Interviewer: The target is a bacterial HicB family antitoxin from a type II toxin-antitoxin system.

Target sequence: MLGYKGYIARVEYDDSVGLLHASVVNSGPYPIANCEAEDVHTLREEFRISIDDYLASCAEDGVEPQKPFSGDLNVHIGPELHHRITVSAAAEGMSVNSWVARALQNHVG

Starting nanobody, numbered sequentially along its chain: QVQLQESGGGLVQAGGSLRLSCAASGNISSFYQMGWYRQAPGKEREFVAAINRRGGTDYADSVKGRFTISRDNAKNTVYLQMNSLKPEDTAVYYCASLPREYWGQGTQVTVSS

Predicted starting complex, target first:
């Protein structure tokens, strides 16, 4: 997986042309950027260029870019868990949002 | 303003091939991305293939290995070569640009068993 400016790309080896291929997976119903390269280092650079080119084109055309994940999440955890995490966050001098983000990061790695 | 016109659709037997063309009234090299989309009756329009201005291509998993997108900047035309067609490929195929959206009128592709 490659990341740049919040966009995430799946990387695959394309046997038919012998190249690595990257395609954005978090920009809505279609990929906004894609690129190919012979090695990972070149692929990362081409990915950055592709994303920057997409953003430049949006600015030129006066169109808002398709957004990657916003980082905002709305979950229903019930009153008991809500109370427990609020107490835990306060005990560490953290906001609930920061405490939850850390907990999720620790779980997913 | 840019106008896009698809052509090359038709009726074809399963296993057959068609080549779709999308002629643009403007300079397609100035668009970030040109792409093909399709819509079957009663279904939402879905992505098929795209080619960006740096030459990169992408395909929906359902058509990968069977369809090839290409472009000819001198002719202001984008192509979709469709091989090994299946009845599930039956749809109206649209050419479109991004991020500023110009859409063609569509061309019908019907794949019979």
């Amino acid at each position: 997986m490659l990341g740049y400016k919040g966009y995430i790309a799946r990387v695959e080896y394309d046997d038919s042309v012998g190249l690595l291929h990257a395609s954005v997976v978090n920009s809505g119903p279609y990929p906004i950027a894609n690129c190919e390269a012979e090695d990972v280092h070149t692929l990362r650079e081409e990915f950055r260029i592709s994303i920057d080119d997409y953003l430049a084109s949006c600015a030129e055309d006066g169109v808002e870019p398709q957004k990657p994940f916003s980082g905002d999440l709305n979950v229903h955890i019930g009153p008991e868990l809500h109370h427990r995490i609020t107490v835990s966050a306060a005990a560490e001098g953290m906001s609930v949002n920061s405490w939850v983000a850390r907990a999720l990061q620790n779980h997913v790695g | 303003q840019v106008q896009l016109q698809e052509s090359g659709g038709g009726l074809v037997q399963a296993g057959g091939s068609l080549r779709l063309s999308c002629a643009a009234s403007g300079n397609i090299s100035s668009f970030y991305q040109m792409g093909w989309y399709r819509q079957a009756p009663g279904k939402e329009r879905e992505f098929v293939a795209a080619i960006n201005r740096r030459g990169g291509t992408d395909y929906a998993d359902s058509v990968k290995g069977r369809f090839t997108i290409s472009r000819d900047n001198a002719k202001n035309t984008v192509y979709l070569q469709m091989n090994s067609l299946k009845p599930e490929d039956t749809a109206v195929y649209y050419c479109a640009s991004l991020p500023r959206e110009y859409w063609g009128q569509g061309t019908q592709v019907t794949v019979s068993s």

Designer: All structures and binding outcomes here are computed predictions, not measurements.

Interviewer: The first mutant combines Tyr32Arg and Glu101Asn. In CDR1, binder Tyr32 hydrogen-bonds to the target's Ile32 backbone and rests against its Asp53, Tyr54 and Ser57; in CDR3, Glu101 grazes target Tyr30. Is predicted affinity intact?

Designer: No, it drops sharply, and no reliable binding geometry emerges. Losing the well-packed aromatic ring may hurt, but neither mutation is isolated.

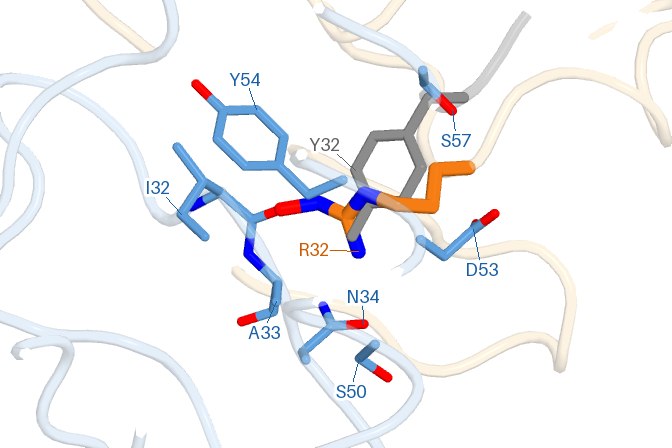
Tyr32Arg, old side chain gray and new orange, with target residues including Ile32, Asp53 and Tyr54 in blue. In every panel, a dashed line is a polar contact in that particular model; a bond that most other predictions lack is treated as absent in the text.

Interviewer: In CDR2, binder Asp58 hydrogen-bonds to target Ser23 and touches Pro31 and Asn34. Is Asp58Ala tolerated?

Designer: Yes, with predicted affinity about unchanged, so the baseline stays. Alanine keeps only the Pro31 contact, and binder Thr57 loses its backbone bond to target Asn34. The carboxylate appears dispensable.

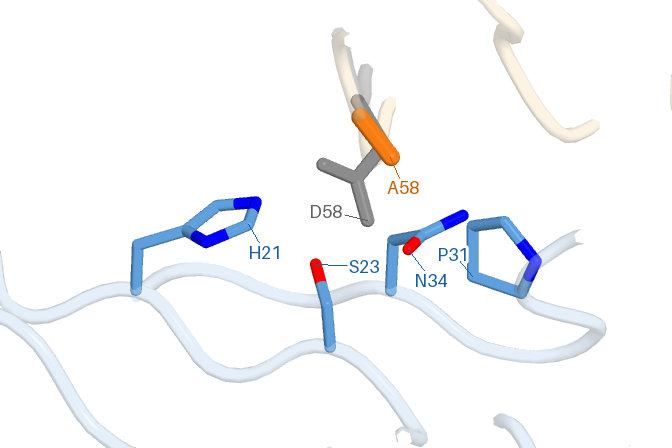
Asp58Ala beside target Ser23, Pro31 and Asn34.

Interviewer: Ser29Leu changes a CDR1 residue with no lasting target contact, while Tyr32Arg removes the ring lying against target Tyr54. Is this mutant stronger or weaker than the baseline?

Designer: Much weaker in the prediction, with no dependable placement. Both mutants carrying Tyr32Arg suffer, suggesting that the tyrosine matters in this setting.

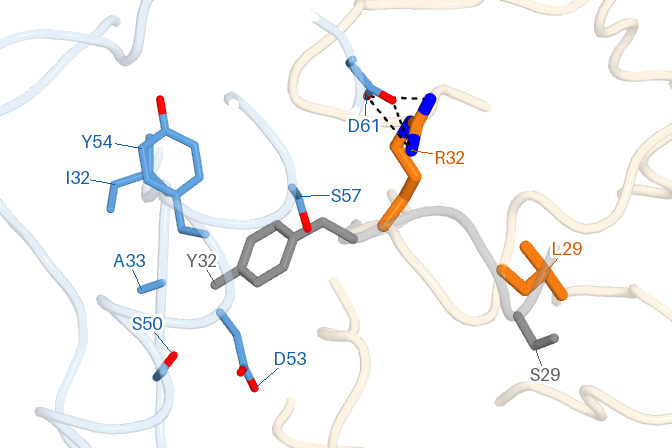
Tyr32Arg and Ser29Leu, with target Ile32, Asp53, Tyr54 and Ser57.

Interviewer: Now Ser29Leu, at that noncontacting position, accompanies Asp58Gly, which removes the side chain bonded to target Ser23. Does affinity stay intact?

Designer: Predicted affinity actually increases, and both mutations enter the baseline. Binder Leu29 makes no steady contact, and Gly58 only brushes target Asn34. Hydrogen bonds from binder Gln33 to target Pro31 and binder Thr57 to target Asn34 disappear, so contacts don't explain the gain. Glycine might let the backbone relax, but either mutation could be responsible.

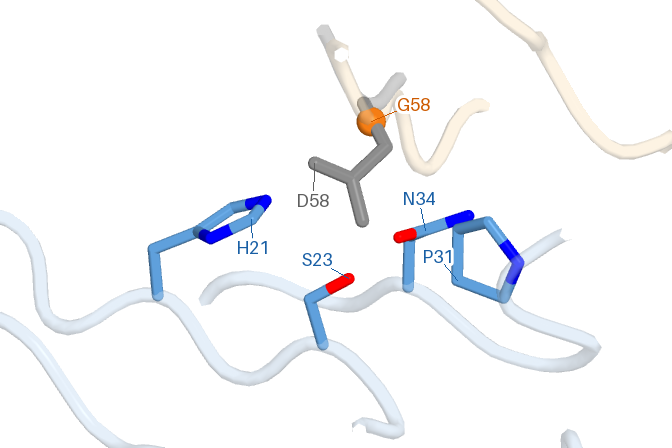
Asp58Gly near target His21, Ser23, Pro31 and Asn34.

Interviewer: In CDR3, Leu98 leans on target Tyr30, and Arg100 touches target Asp61 and forms a backbone hydrogen bond with it. Are Leu98Pro and Arg100Phe tolerated together?

Designer: No, much of the predicted affinity is lost, and the binding mode becomes uncertain. Proline could distort the loop, or phenylalanine could suit the acidic neighbor poorly.

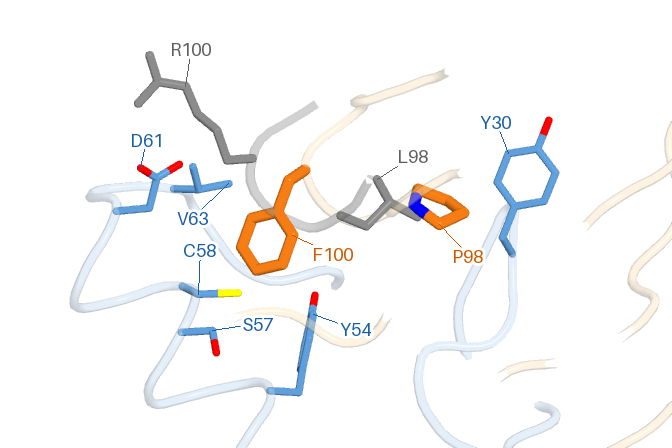
Arg100Phe and Leu98Pro, with target Tyr30, Tyr54 and Asp61.

Interviewer: Binder Glu101 has no persistent target contact in this baseline. Is Glu101Asn alone stronger or weaker?

Designer: Far weaker, as modelled, with no convincing complex. Direct contacts offer no explanation; perhaps the glutamate helps shape CDR3.

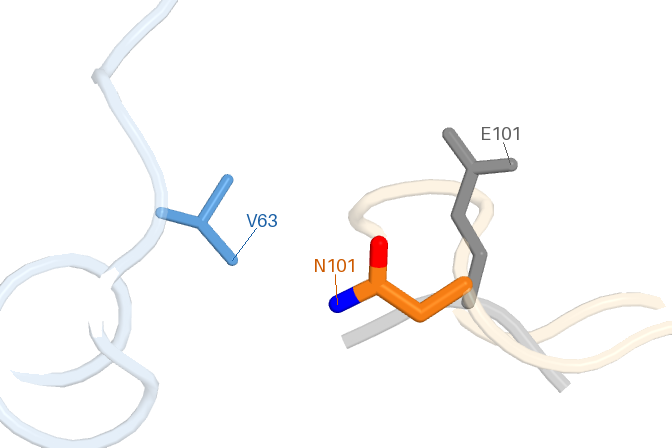
Glu101Asn overlaid on the earlier design's pose, with target Val63.

Interviewer: In CDR2, Arg53 forms a salt bridge with target Asp53 and a hydrogen bond with Ser57. Binder Arg54 pairs with target Glu46 and lies against Ile49. Do Arg53Asn and Arg54His leave affinity intact?

Designer: No, computed affinity falls steeply, leaving the orientation unresolved. These shorter, largely neutral side chains probably cannot replace arginines reaching toward two target carboxylates.

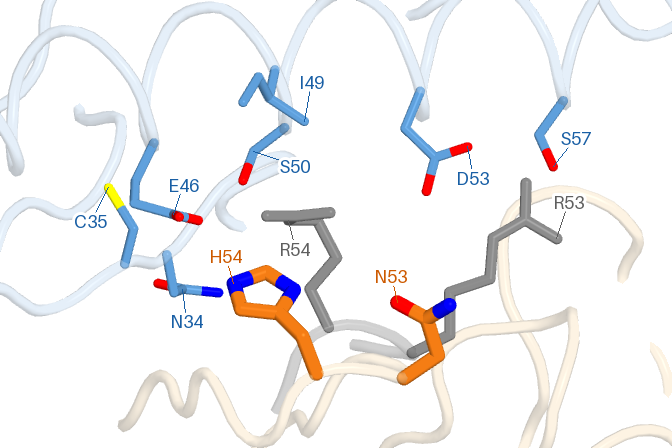
Arg54His and Arg53Asn overlaid on the earlier pose, with target Glu46, Ile49 and Asp53.

Interviewer: Also in CDR2, Asn52 hydrogen-bonds to the backbone of target Asn34. Is Asn52Gly tolerated?

Designer: No, the predicted loss is large, and the nanobody has no clear position. This single mutation shows that its Asn52 matters, probably because the amide fastens the loop to a target strand. Glycine may also loosen the loop.

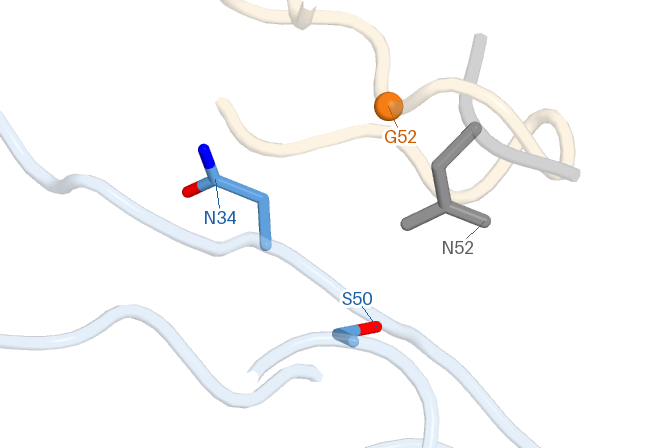
Asn52Gly with target Asn34 and Ser50.

Interviewer: Arg54Trp replaces the binder's partner for target Glu46 and Ile49, and Gly56Ala changes a CDR2 residue skimming target Asn34. Stronger or weaker?

Designer: Much weaker by prediction, with no trustworthy contacts to inspect. Tryptophan offers hydrophobic surface but no salt bridge, and alanine may strain the turn; either could account for it.

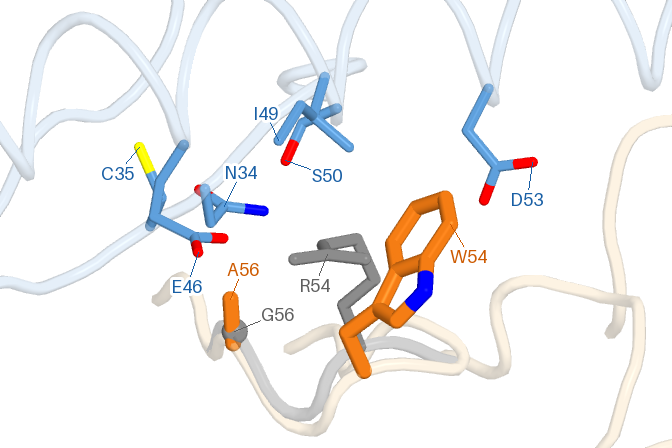
Arg54Trp and Gly56Ala superimposed on the earlier pose, with target Asn34, Glu46 and Ile49.

Interviewer: Binder Arg53 engages target Asp53 and Ser57, while binder Thr57 bonds through its backbone to target His21. Does affinity survive Arg53Tyr with Thr57Gln?

Designer: No, it is expected to drop heavily, and the arrangement is uncertain. Losing a salt bridge is again a plausible cause, though glutamine may contribute.

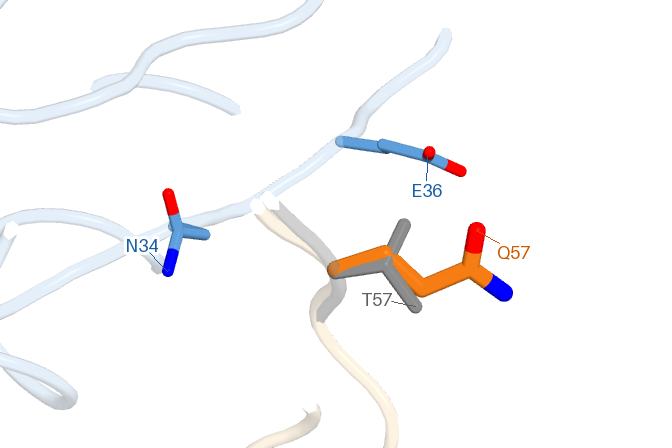
Thr57Gln laid onto the earlier pose, with target Asn34 and Glu36.

Interviewer: Tyr32Arg and Glu101Asn return, now alongside Leu29 and Gly58. Binder Tyr32 sits against target Ile32, Asp53, Tyr54 and Ser57, while Glu101 has no steady partner. Is the pair tolerated?

Designer: Yes, and predicted affinity even improves, making this the baseline. The nanobody shifts. Its Arg32 touches target Ser57 and forms salt bridges with Glu60 and Asp61, while its Asn101 hydrogen-bonds to target Asp61 and meets Val63. Target Tyr30 trades contacts with binder Phe47 and Leu98 for Tyr37 and Arg45, and binder Arg100 loses its bond to target Asp61.

Adding a positive charge and removing a negative one plausibly suits this acidic end of the helix. Yet the same pair hurts the starting design, and Glu101Asn alone hurts the preceding baseline, so the benefit depends on the surrounding sequence.

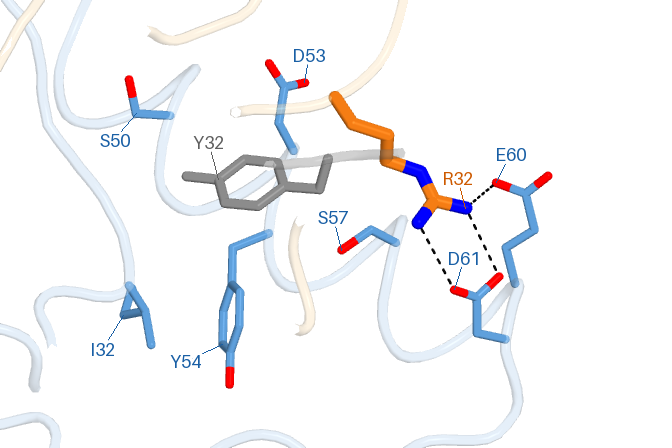
Tyr32Arg with target Tyr54, Ser57, Glu60 and Asp61.

Interviewer: Binder Gly56 lightly touches target Asn34, Cys35 and Glu36, and Tyr102 in CDR3 grazes target Asp61. Is Gly56Asp with Tyr102Asp stronger or weaker?

Designer: Predicted binding is far weaker, without a settled geometry. Both mutations put negative charge near target carboxylates, so repulsion is a likely reason.

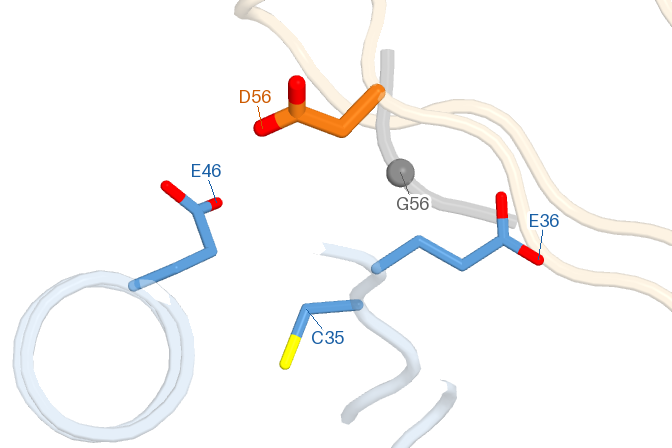
Gly56Asp near target Cys35, Glu36 and Glu46.

Interviewer: Gly56Asn changes that same lightly contacting glycine, and Pro99Lys replaces a CDR3 residue nestled against target Ser57, Cys58 and Val63. Is affinity intact?

Designer: No, modelled affinity plunges, and no clear interface forms. Lysine may sacrifice proline's compact fit and rigidity, while binder position 56 may have little room for any side chain.

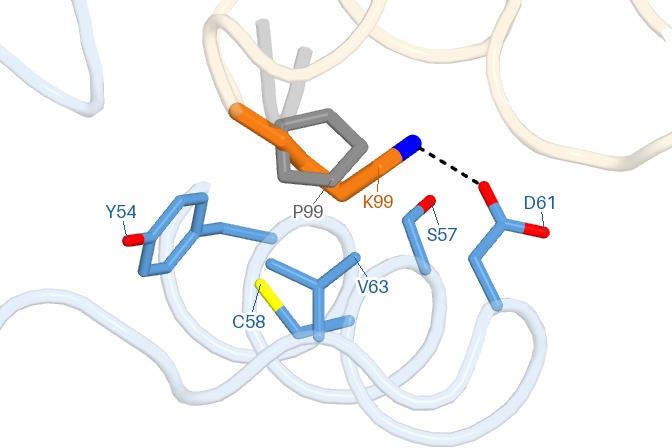
Pro99Lys with target Ser57, Cys58 and Val63.

Interviewer: Binder Arg32 bridges to target Glu60 and Asp61, and Gly55 in CDR2 just reaches target Glu36. Are Arg32Ser and Gly55Asn tolerated?

Designer: No, predicted affinity falls a long way. Binder Ser32 hydrogen-bonds to target Asp53, and binder Asn55 still only grazes Glu36. The binder's Gln33 and Arg53 gain hydrogen bonds, but its Arg53, Arg54 and Pro99 lose some packing. The new bonds probably cannot repay the missing salt bridges, although Gly55Asn may share the blame.

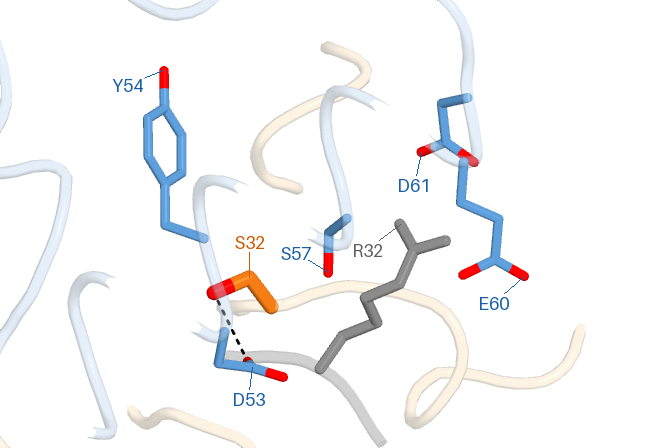
Arg32Ser with target Asp53, Glu60 and Asp61.

Interviewer: Binder Thr57 now hydrogen-bonds to target His21 and Glu36, while binder Leu98 brushes target Ile32, Tyr54 and Ser57. Is Thr57Ser with Leu98Trp stronger or weaker?

Designer: Much weaker, as computed, with no credible docking arrangement. Serine keeps the hydroxyl, so crowding by tryptophan seems likelier, but threonine's methyl group could matter too.

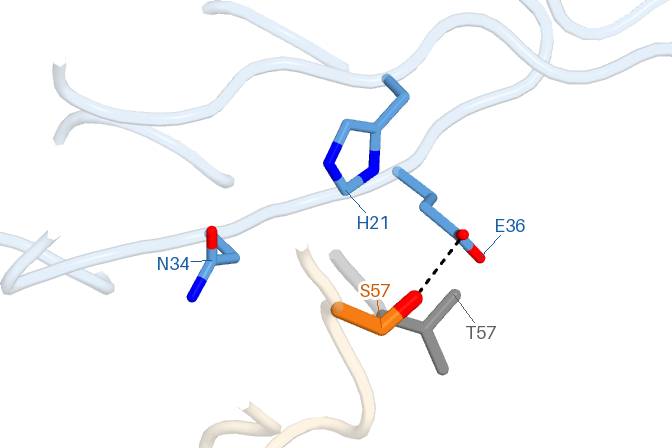
Thr57Ser beside target His21, Asn34 and Glu36.

Interviewer: Since the shift, binder Arg100 lies against target Tyr30 and hydrogen-bonds to the Pro31 backbone. Does Arg100Phe alone leave affinity intact?

Designer: Predicted affinity actually rises, and the mutation is kept. Binder Phe100 packs against target Tyr30 and Ile32. Binder Trp103 also meets Tyr30, which loses its bond to binder Arg45, and binder Pro99 gains contact with target Asp61. An aromatic ring plausibly suits this hydrophobic loop. The earlier loss with Arg100Phe involves both Leu98Pro and a baseline where position 100 faces an acid.

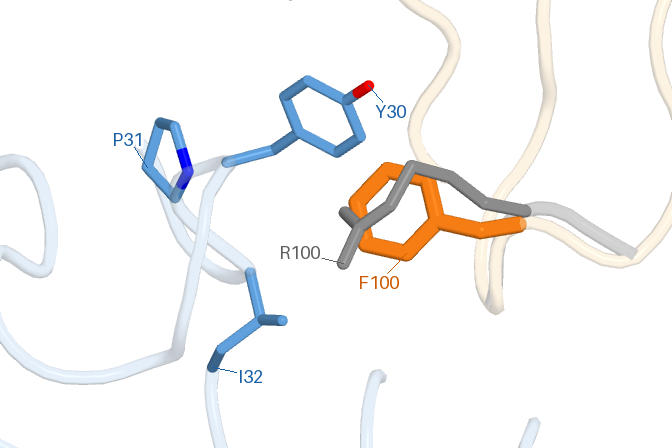
Arg100Phe with target Tyr30, Pro31 and Ile32.

Interviewer: Which design is best overall?

Designer: The one carrying Ser29Leu, Tyr32Arg, Asp58Gly, Arg100Phe and Glu101Asn, which is predicted to bind far better than the start.

Its sequence is: QVQLQESGGGLVQAGGSLRLSCAASGNILSFRQMGWYRQAPGKEREFVAAINRRGGTGYADSVKGRFTISRDNAKNTVYLQMNSLKPEDTAVYYCASLPFNYWGQGTQVTVSS

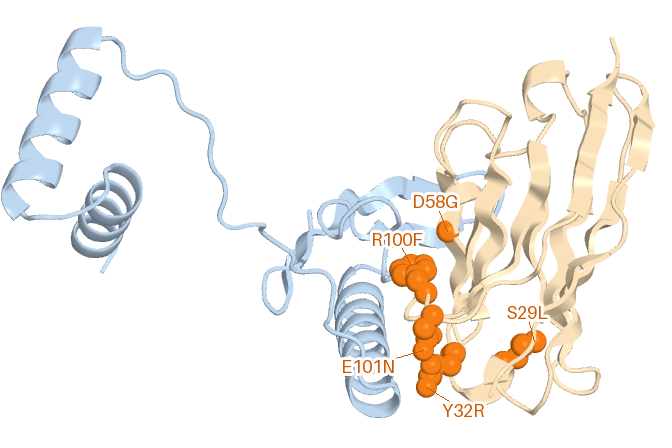
The final complex, with the target pale blue, the binder pale orange and side chains differing from the start as orange spheres.

Interviewer: What does this target want from a binder?

Designer: The predictions favor positive charges along its acidic helix: binder Arg54 at target Glu46, Arg53 at target Asp53, and Arg32 at target Glu60 and Asp61. The gain with Arg32 appears only alongside binder Asn101, Leu29 and Gly58.

Along the target's strands, they favor small hydrogen-bonding residues, with binder Asn52 and Gln33 at target Asn34, and Thr57 at target His21 and Glu36. They also favor aromatics around the target's Tyr30 to Ile32 loop, supplied by Phe100 and framework Tyr37, Phe47 and Trp103, and a compact Pro99 against target Cys58 and Val63.

They argue against removing binder Asn52 and, less certainly because those mutations come in pairs, against replacing the three arginines, enlarging Gly55 or Gly56, disturbing Leu98 or Pro99, or placing new acids beside the target's own.